# A minibinder against a bacterial ABC transporter domain

Target, an ABC transporter domain-containing protein: MLEIKNLQYSINNRTLFDIESLSLERGKHLLLLGQSGCGKTTLLNLLAGLLKPTKGEIIFQGNEYTKLKDTQRDNLRAKNIGFIFQKNHLIPHLTLKQNIAITQLQRNESDLKTLIQTIGLSENTQKKARDLSVGEAQRTAIARALANNPTMIIADEPTSALDDKNTDAVMKLLFSQAEKNNASIIAATHDARIKKYFDKVLEL

Starting binder: NEIEEKEDKVVQRAGRRWKKLLRKMQKKRKKDDEDTKSELEELFESFLKAAREEFKKNGVSKELLDAFIKAVELIFIIRFR

The predicted pose of the binder on its target:
Amino acid sequence: MLEIKNLQYSINNRTLFDIESLSLERGKHLLLLGQSGCGKTTLLNLLAGLLKPTKGEIIFQGNEYTKLKDTQRDNLRAKNIGFIFQKNHLIPHLTLKQNIAITQLQRNESDLKTLIQTIGLSENTQKKARDLSVGEAQRTAIARALANNPTMIIADEPTSALDDKNTDAVMKLLFSQAEKNNASIIAATHDARIKKYFDKVLEL
Amino acid sequence: NEIEEKEDKVVQRAGRRWKKLLRKMQKKRKKDDEDTKSELEELFESFLKAAREEFKKNGVSKELLDAFIKAVELIFIIRFR
């Protein structure tokens, strides 16, 4: 699924990461654990092929990012990677359904209905995003990340704004859907509450 | 409430236009051509310009405009950049 070989990333002559080796099998889950400002988001962007490493290789589904043309790398990411952002970035005046649908590459109302049922928000399908609770908004953002059936889900601080109850519900939802679809999750956080969900932890 | 309803219609229309653009850009990208990347960026920038003008013309709040732009920018970066 994902392999890292001798990865270095430097800013202003300072090396942020020096990762000799890391591998993640398909369907396995990786946590990037560290404090704010340690470069977690930068590492997520490297793993998504949005940033180029200073040295080394990142191989995703047998494709080495540095050997791909920009368009090939962008297409690989678009087909296979879903994102959950620290801020959910829902459009407040669009409904829950509309916010999920803005990422769908193909119109499929049946898949959209199933996804909304999966996140437990069928009663809220037509509810504007501005009227969703924090937990409901996060589950909507998860559904948005899942809308194109990714093989890898990158999550940047997915639970930092949530209380313990909502954190547990969101993580159970995210992981059950990833495992059902044999997808891998890579999450970055300082939130120790979610460490138990992951197969591998990289401390930064 | 009539102002809120007008804002909803403007944003929903922009969302539909975004979905059409998203599919168009995905179709163009099937051509693995470096000139295509520049074309996609021009299409996206033209969309953003049109959306900003329409939101301003219809009195849509700056906060709503910013939220819409951020959402579509993130999608564009992930899918096409």
């Amino acid at each position: 699924m994902l392999e890292i070989k001798n990865l270095q990333y430097s800013i202003n002559n300072r090396t942020l990461f020096d990762i000799e080796s890391l591998s993640l099998e398909r369907g396995k889950h990786l946590l990037l654990l560290g404090q704010s400002g340690c470069g977690k988001t930068t590492l997520l962007n490297l793993l998504a092929g949005l940033l180029k490493p200073t040295k080394g290789e990142i191989i995703f589904q047998g494709n080495e990012y540095t050997k791909l043309k920009d368009t090939q790398r962008d297409n690989l990411r678009a087909k296979n990677i879903g994102f959950i952002f620290q801020k959910n970035h829902l459009i407040p005046h669009l409904t829950l359904k509309q916010n999920i649908a803005i990422t769908q590459l193909q119109r499929n109302e049946s898949d959209l209905k199933t996804l909304i049922q999966t996140i437990g928000l069928s009663e809220n399908t037509q509810k504007k995003a501005r009227d969703l609770s924090v937990g409901e908004a996060q589950r909507t953002a998860i559904a948005r990340a899942l809308a194109n059936n990714p093989t890898m889900i990158i999550a940047d601080e997915p639970t930092s704004a949530l209380d313990d109850k909502n954190t547990d519900a969101v993580m159970k939802l995210l992981f059950s859907q990833a495992e059902k679809n044999n997808a891998s999750i890579i999450a970055a956080t300082h939130d120790a509450r979610i460490k138990k969900y992951f197969d591998k932890v990289l401390e930064l | 409430n009539e102002i809120e309803e007008k804002e909803d219609k403007v944003v929903q229309r922009a969302g539909r236009r975004w979905k059409k653009l998203l599919r168009k850009m995905q179709k163009k990208r099937k051509k693995d051509d470096e000139d295509t990347k520049s074309e996609l960026e021009e299409l996206f920038e033209s969309f953003l310009k049109a959306a900003r003008e329409e939101f301003k013309k219809n009195g849509v709040s700056k906060e709503l405009l910013d939220a819409f732009i951020k959402a579509v920018e993130l999608i564009f970066i992930i899918r096409f950049r």

The site combined a hydrophobic stretch of the target (F83, F85, I91, P92, L94, I102) with charged edges around its D70 and D74 and its K128 and R130. Helices 1 and 3 of the 81-residue binder covered most of it. All structures and binding effects here were computed, not measured. Each candidate was built on and compared with the incumbent, the best design so far.

## Helix 1 beside target residues 101–105

L22F+Q26E changed two binder residues that lay against target L105, with L22 also touching T103. With this pair, predicted association seemed to hold, and the incumbent stayed. E26 still met target L105, F22 kept only T103, and binder W18 lost its hydrogen bond to the target's I102 backbone. A larger hydrophobic group apparently added little.

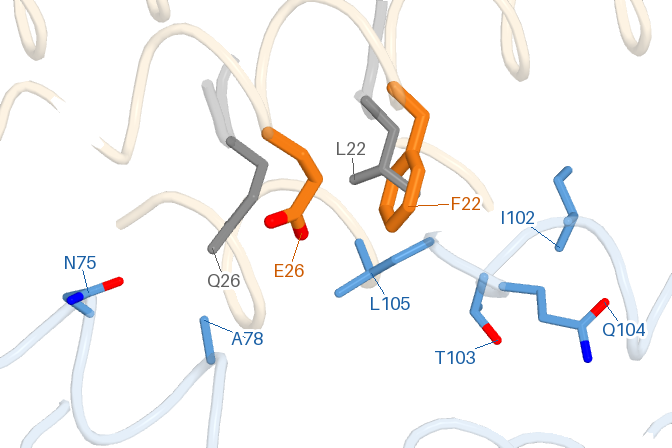
L22F+Q26E near target T103 and L105, with old side chains gray, new ones orange and target residues blue. Only one of the repeated predictions is pictured each time, with dashes for its possible hydrogen bonds; the text follows the consensus of the predictions, so the two can differ.

Next came E4N+L22V+F68I. E4 had formed a salt bridge with target R130, L22 had touched T103 and L105, and F68 had rested on I91. The set hurt predicted binding and was dropped. No reliable pose emerged; lost charge and reduced hydrophobic bulk could both have contributed.

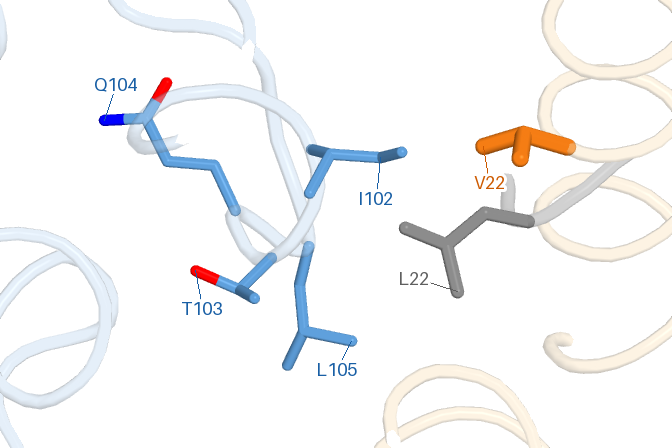
L22V beside target I102, T103, Q104 and L105.

Binding was evaluated for L22K alone, again replacing the leucine against target T103 and L105. It helped greatly in the model and became the incumbent. K22 hydrogen-bonded to the backbone of target A101, I102 and Q104, and binder Q12 gained a hydrogen bond to target Q98. The target's helix ends here, so the lysine probably capped exposed carbonyls, which leucine, phenylalanine and valine cannot do.

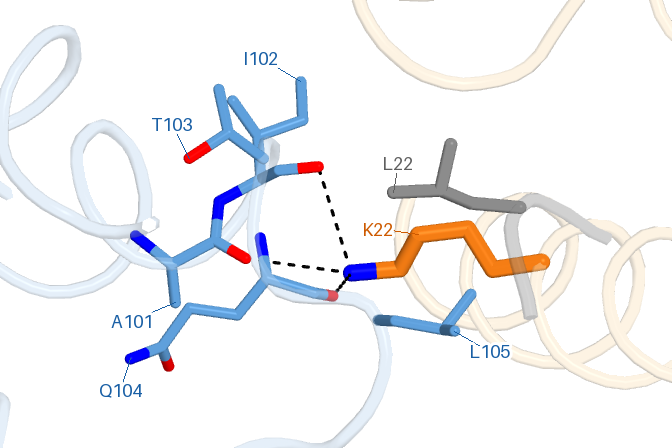
L22K with target A101, I102 and Q104.

## Helix 1 and the binder's C-terminal end

Q12R+R79G replaced the glutamine bonded to target Q98 and an arginine lying on target N148. Under this pair, predicted affinity fell sharply, and it was discarded. There was no dependable pose to inspect. Arginine may have fitted poorly at 12, or glycine may have loosened helix 3.

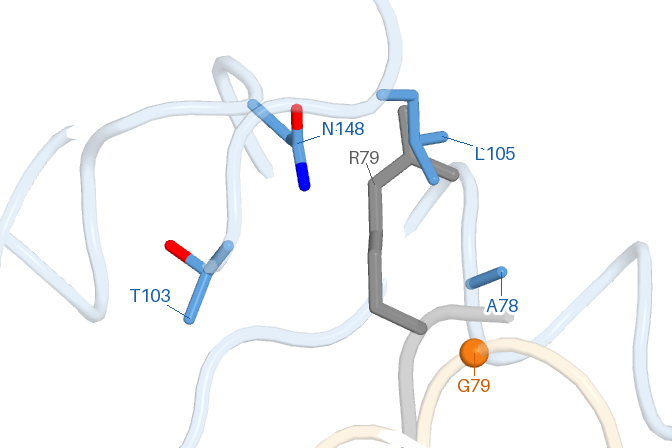
R79G near target A78, T103, L105 and N148.

In K70H+R81K, the old K70 had leaned on target H89, while R81 had paired with target D74 close to the like charge of R77. In simulations, the variant bound far less favorably than the incumbent and was rejected. Without a credible pose, the cause remained unclear.

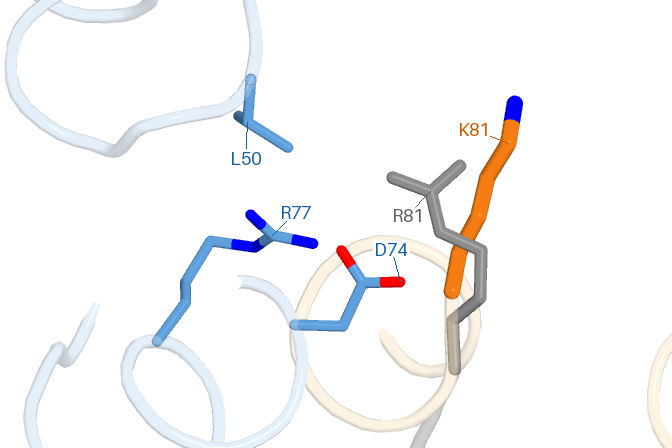
R81K near target L50, D74 and R77.

G15Y+R81Q changed that same arginine and a glycine with no steady target contact. With these substitutions, predicted association seemed to improve greatly, giving a new incumbent. Y15 packed against target L94, Q98 and I102, and Q81 made a backbone hydrogen bond to target R77. The ring plausibly filled vacant space, while glutamine removed a repulsion along with the salt bridge. Neither was tested alone.

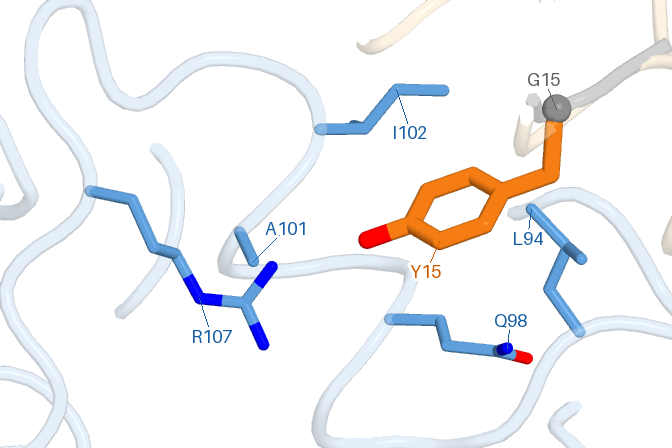
G15Y with target L94, Q98 and I102.

## Helix 3 and the hydrophobic stretch

A71V+I78L altered an alanine on target I91 and an isoleucine on target F83 and F85. The pair hurt predicted binding and was not kept. V71 reached target H89, I91 and I102, and L78 retained both phenylalanines, but the binder's Q26, L64 and L74 each lost a contact. Extra bulk or altered branching may have disturbed a close fit.

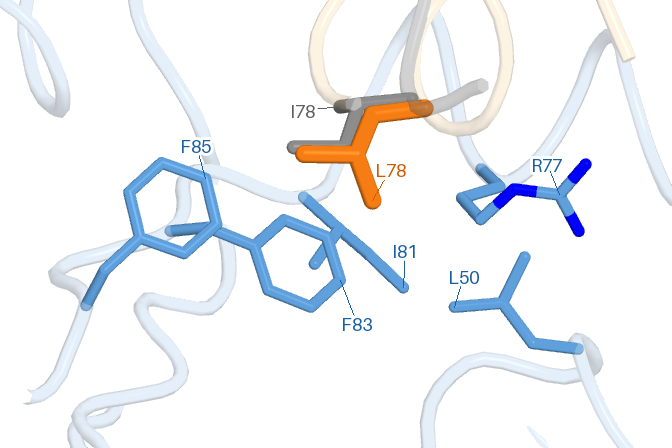
I78L beside target F83 and F85.

Binding was next evaluated for A67V+A71K, which enlarged alanines resting on target P92 and I91, respectively. It hurt modelled binding badly and was dropped. No trustworthy pose formed. Crowding, or a charge forced into hydrophobic surroundings, seemed a likely cause.

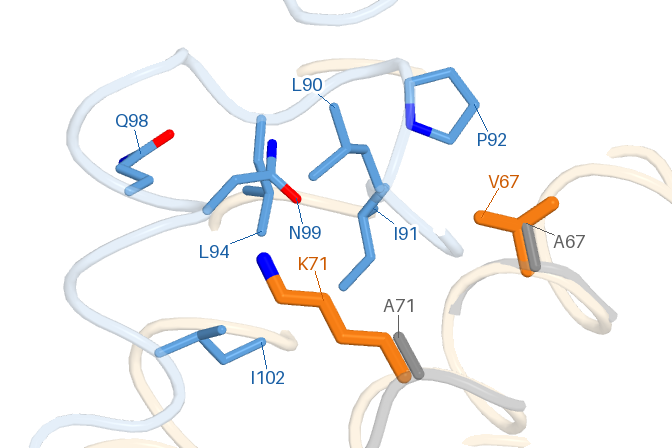
A67V+A71K laid onto the earlier design's pose, near target I91, P92 and I102.

Q12E+I78S replaced the binder's partners for target Q98 and for F83 and F85. Under this pair, computed affinity moved steeply downward, so the incumbent stayed. The pose was unresolved. Serine probably covered the aromatic rings poorly, and glutamate lacks glutamine's hydrogen-bond donor; either could have mattered.

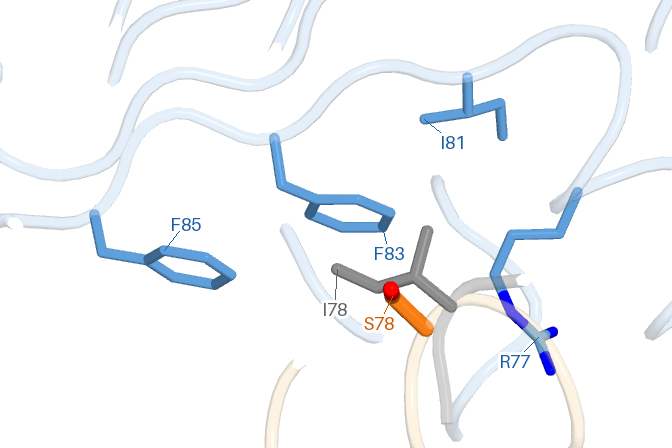
I78S near target F83 and F85.

## The loop, helix 2 and nearby helix 3 positions

D32H+A67P changed a loop aspartate hydrogen-bonded to target T71 and N75, and the alanine on target P92. In simulations, it bound about as favorably as the incumbent and was not adopted. H32 merely rested on target T71, but binder R29 picked up a bond to N75, perhaps compensating. P67 still touched target P92, though binder L64 no longer did.

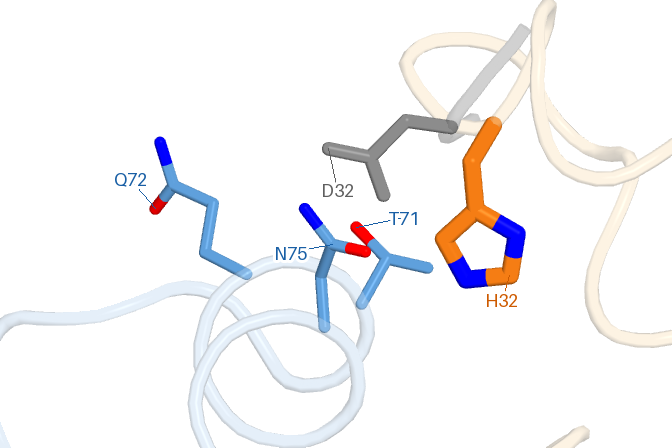
D32H near target T71 and N75.

In K30D+K37R+E41R, only K37 had held steady contacts, lying on target T71 and pairing with D74. With all three, predicted association seemed to improve, and this candidate became the incumbent. R37 kept the salt bridge and packed on target D70 and D74, despite nearing R77, while binder R29 bonded to target N75. Arginine's broad charged group may have suited this acidic edge. D30 and R41 made no steady contact, though indirect contributions remained possible.

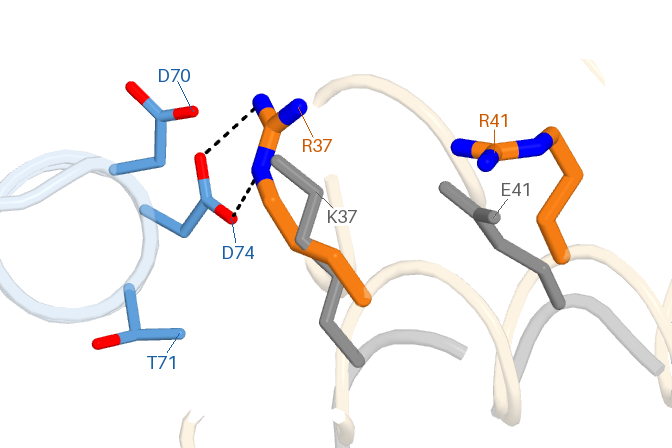
K37R+E41R near target D70, T71 and D74.

Next was T36A, at a helix 2 position without a steady target partner. It left predicted binding essentially unchanged and was not retained. Alanine found no partner either, as might be expected away from the interface.

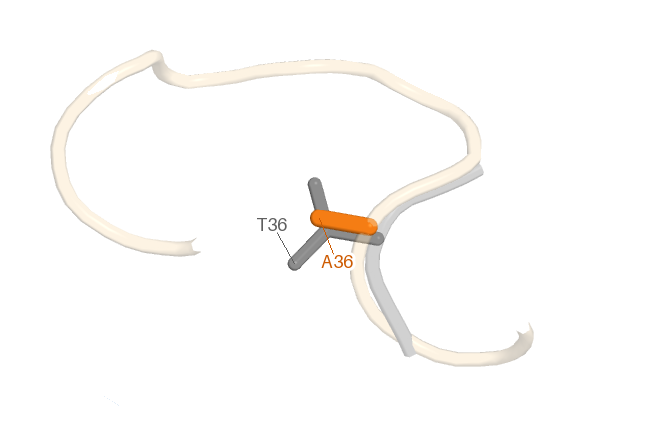
T36A, with no target residue close enough to draw.

## Around target residues 89–98

Binding was evaluated for D33G+L64V+A71V. D33 had grazed target T71, L64 had covered P92 and H93, and A71 had sat on I91. The set hurt computed binding and was discarded. V64 lost target P92, V71 again spread to H89 and I102, and binder E4 lost its salt bridge with target R130. Both A71V candidates had lost ground, suggesting limited room there, although the substitution was never isolated.

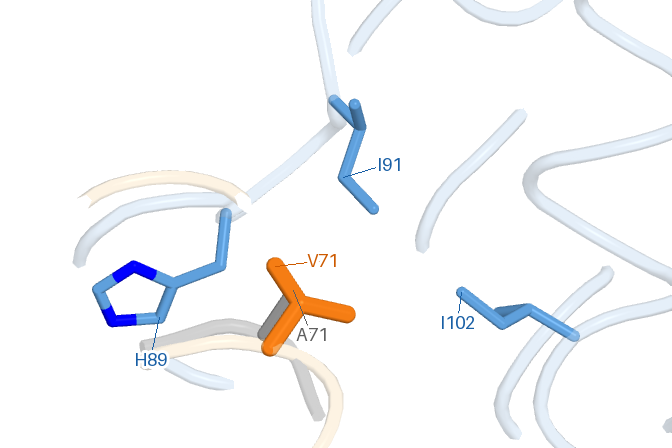
A71V among target H89, I91 and I102.

Q12D singly replaced the glutamine bonded to target Q98. Under it, predicted affinity moved downward, and Q12 stayed. D12 only brushed target L94 and Q98, and the binder's E4 and L64 lost their contacts with target R130 and P92. Glutamine's reach and neutral amide probably mattered, consistent with the losses in candidates carrying arginine or glutamate here.

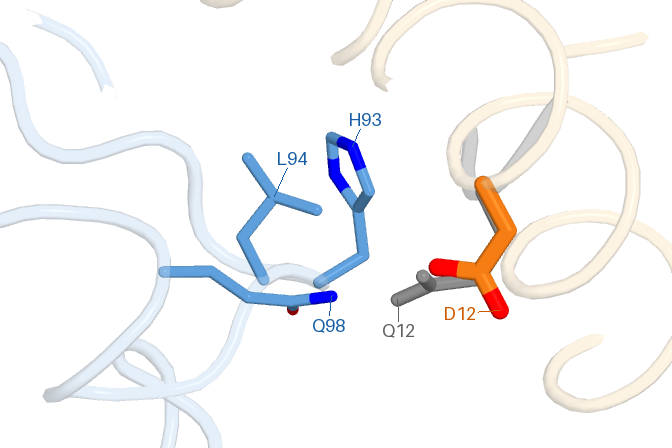
Q12D near target L94 and Q98.

D8Q+V11M replaced an aspartate paired with target K128 and R130 and a valine on target H93 and L94. In simulations, the variant roughly matched the incumbent, which was kept. Q8 hydrogen-bonded to target K128 and the H93 backbone, M11 additionally reached I91, and binder E7 lost its bond to target H93. The new contacts may have offset the lost ones.

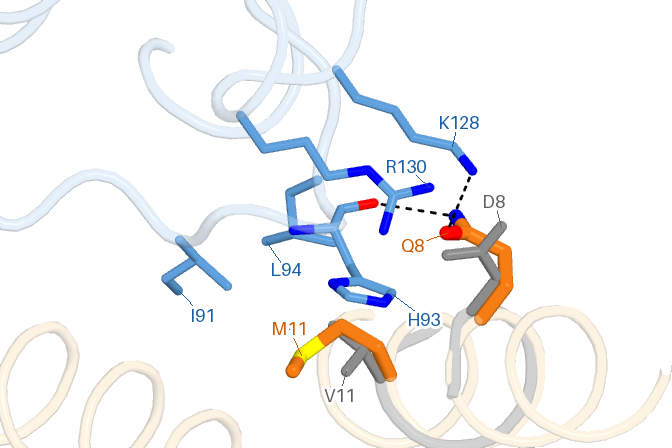
D8Q+V11M near target I91, H93, L94, K128 and R130.

## Around target residues 71–81

R79K changed an arginine that hydrogen-bonded to target T103 and the A78 and I81 backbone, and packed on A78, L105 and N148. With it, predicted association seemed to hold, and R79 stayed. Lysine kept both backbone bonds but lost target T103 and N148, suggesting that a long donor reaching the backbone was the main requirement.

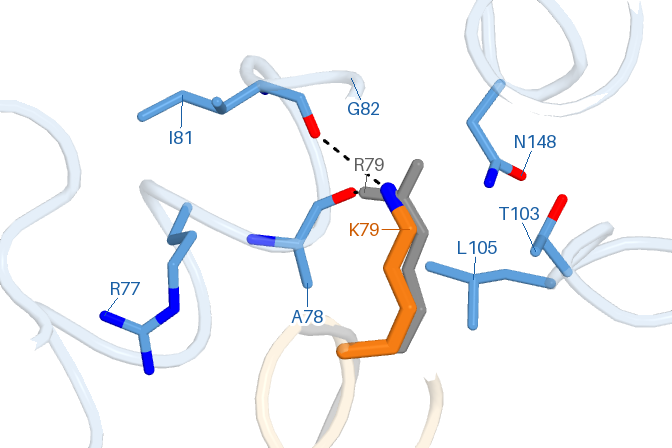
R79K with target A78, I81, T103, L105 and N148.

R29Y+D33T replaced an arginine that bonded to and lay on target N75, and the aspartate grazing target T71. The pair severely hurt predicted binding and was rejected. Y29 still lay on target N75 but bonded to its backbone, and T33 had no steady contact. Binder R37 gained a salt bridge with target D70 while nearing R73, and the binder's L64, I77 and R79 each lost a contact. The binder may have shifted, but these changes did not clearly explain so large a loss.

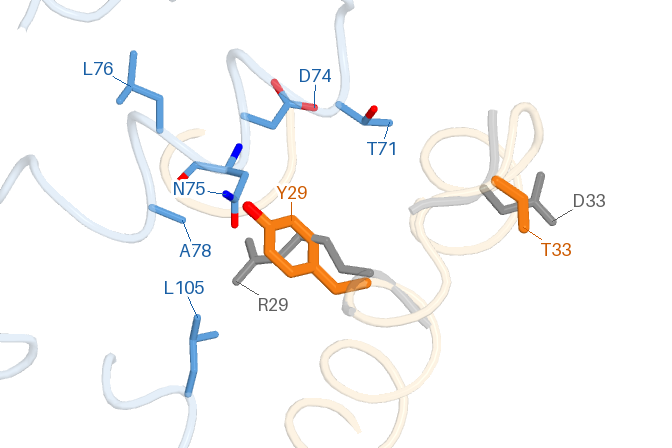
R29Y+D33T near target T71, D74 and N75.

## What the target wanted

The best design carried G15Y+L22K+K30D+K37R+E41R+R81Q. It had a confidently modelled interface and was predicted to bind far better than the start.

Its sequence: NEIEEKEDKVVQRAYRRWKKLKRKMQKKRDKDDEDTRSELRELFESFLKAAREEFKKNGVSKELLDAFIKAVELIFIIRFQ

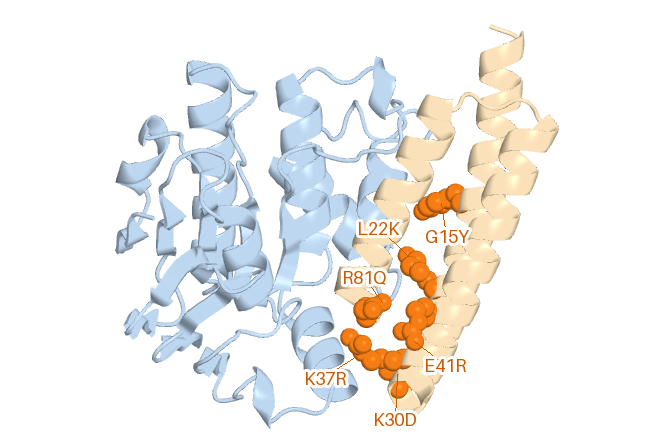
The final complex, with the target pale blue, the binder pale orange and side chains differing from the start as orange spheres.

On helix 1, the predictions favored lysine at binder position 22 to meet the target backbone at A101, I102 and Q104, and glutamine at 12 for target Q98. Tyrosine at 15, covering target L94 and I102, was favored together with a neutral Q81. On helix 3, they favored keeping a close hydrophobic fit through L64, F68, a small A71 and I78, with arginine or lysine at 79 reaching the target backbone. At the edges, the best model placed binder R37 against target D74, R29 against N75, and E4 and D8 against the basic K128 and R130 patch.

The predictions argued against aspartate at binder position 12. Less certainly, because these came with other substitutions, they disfavored other charges at 12, larger residues at 71, serine at 78, glycine at 79 and tyrosine at 29.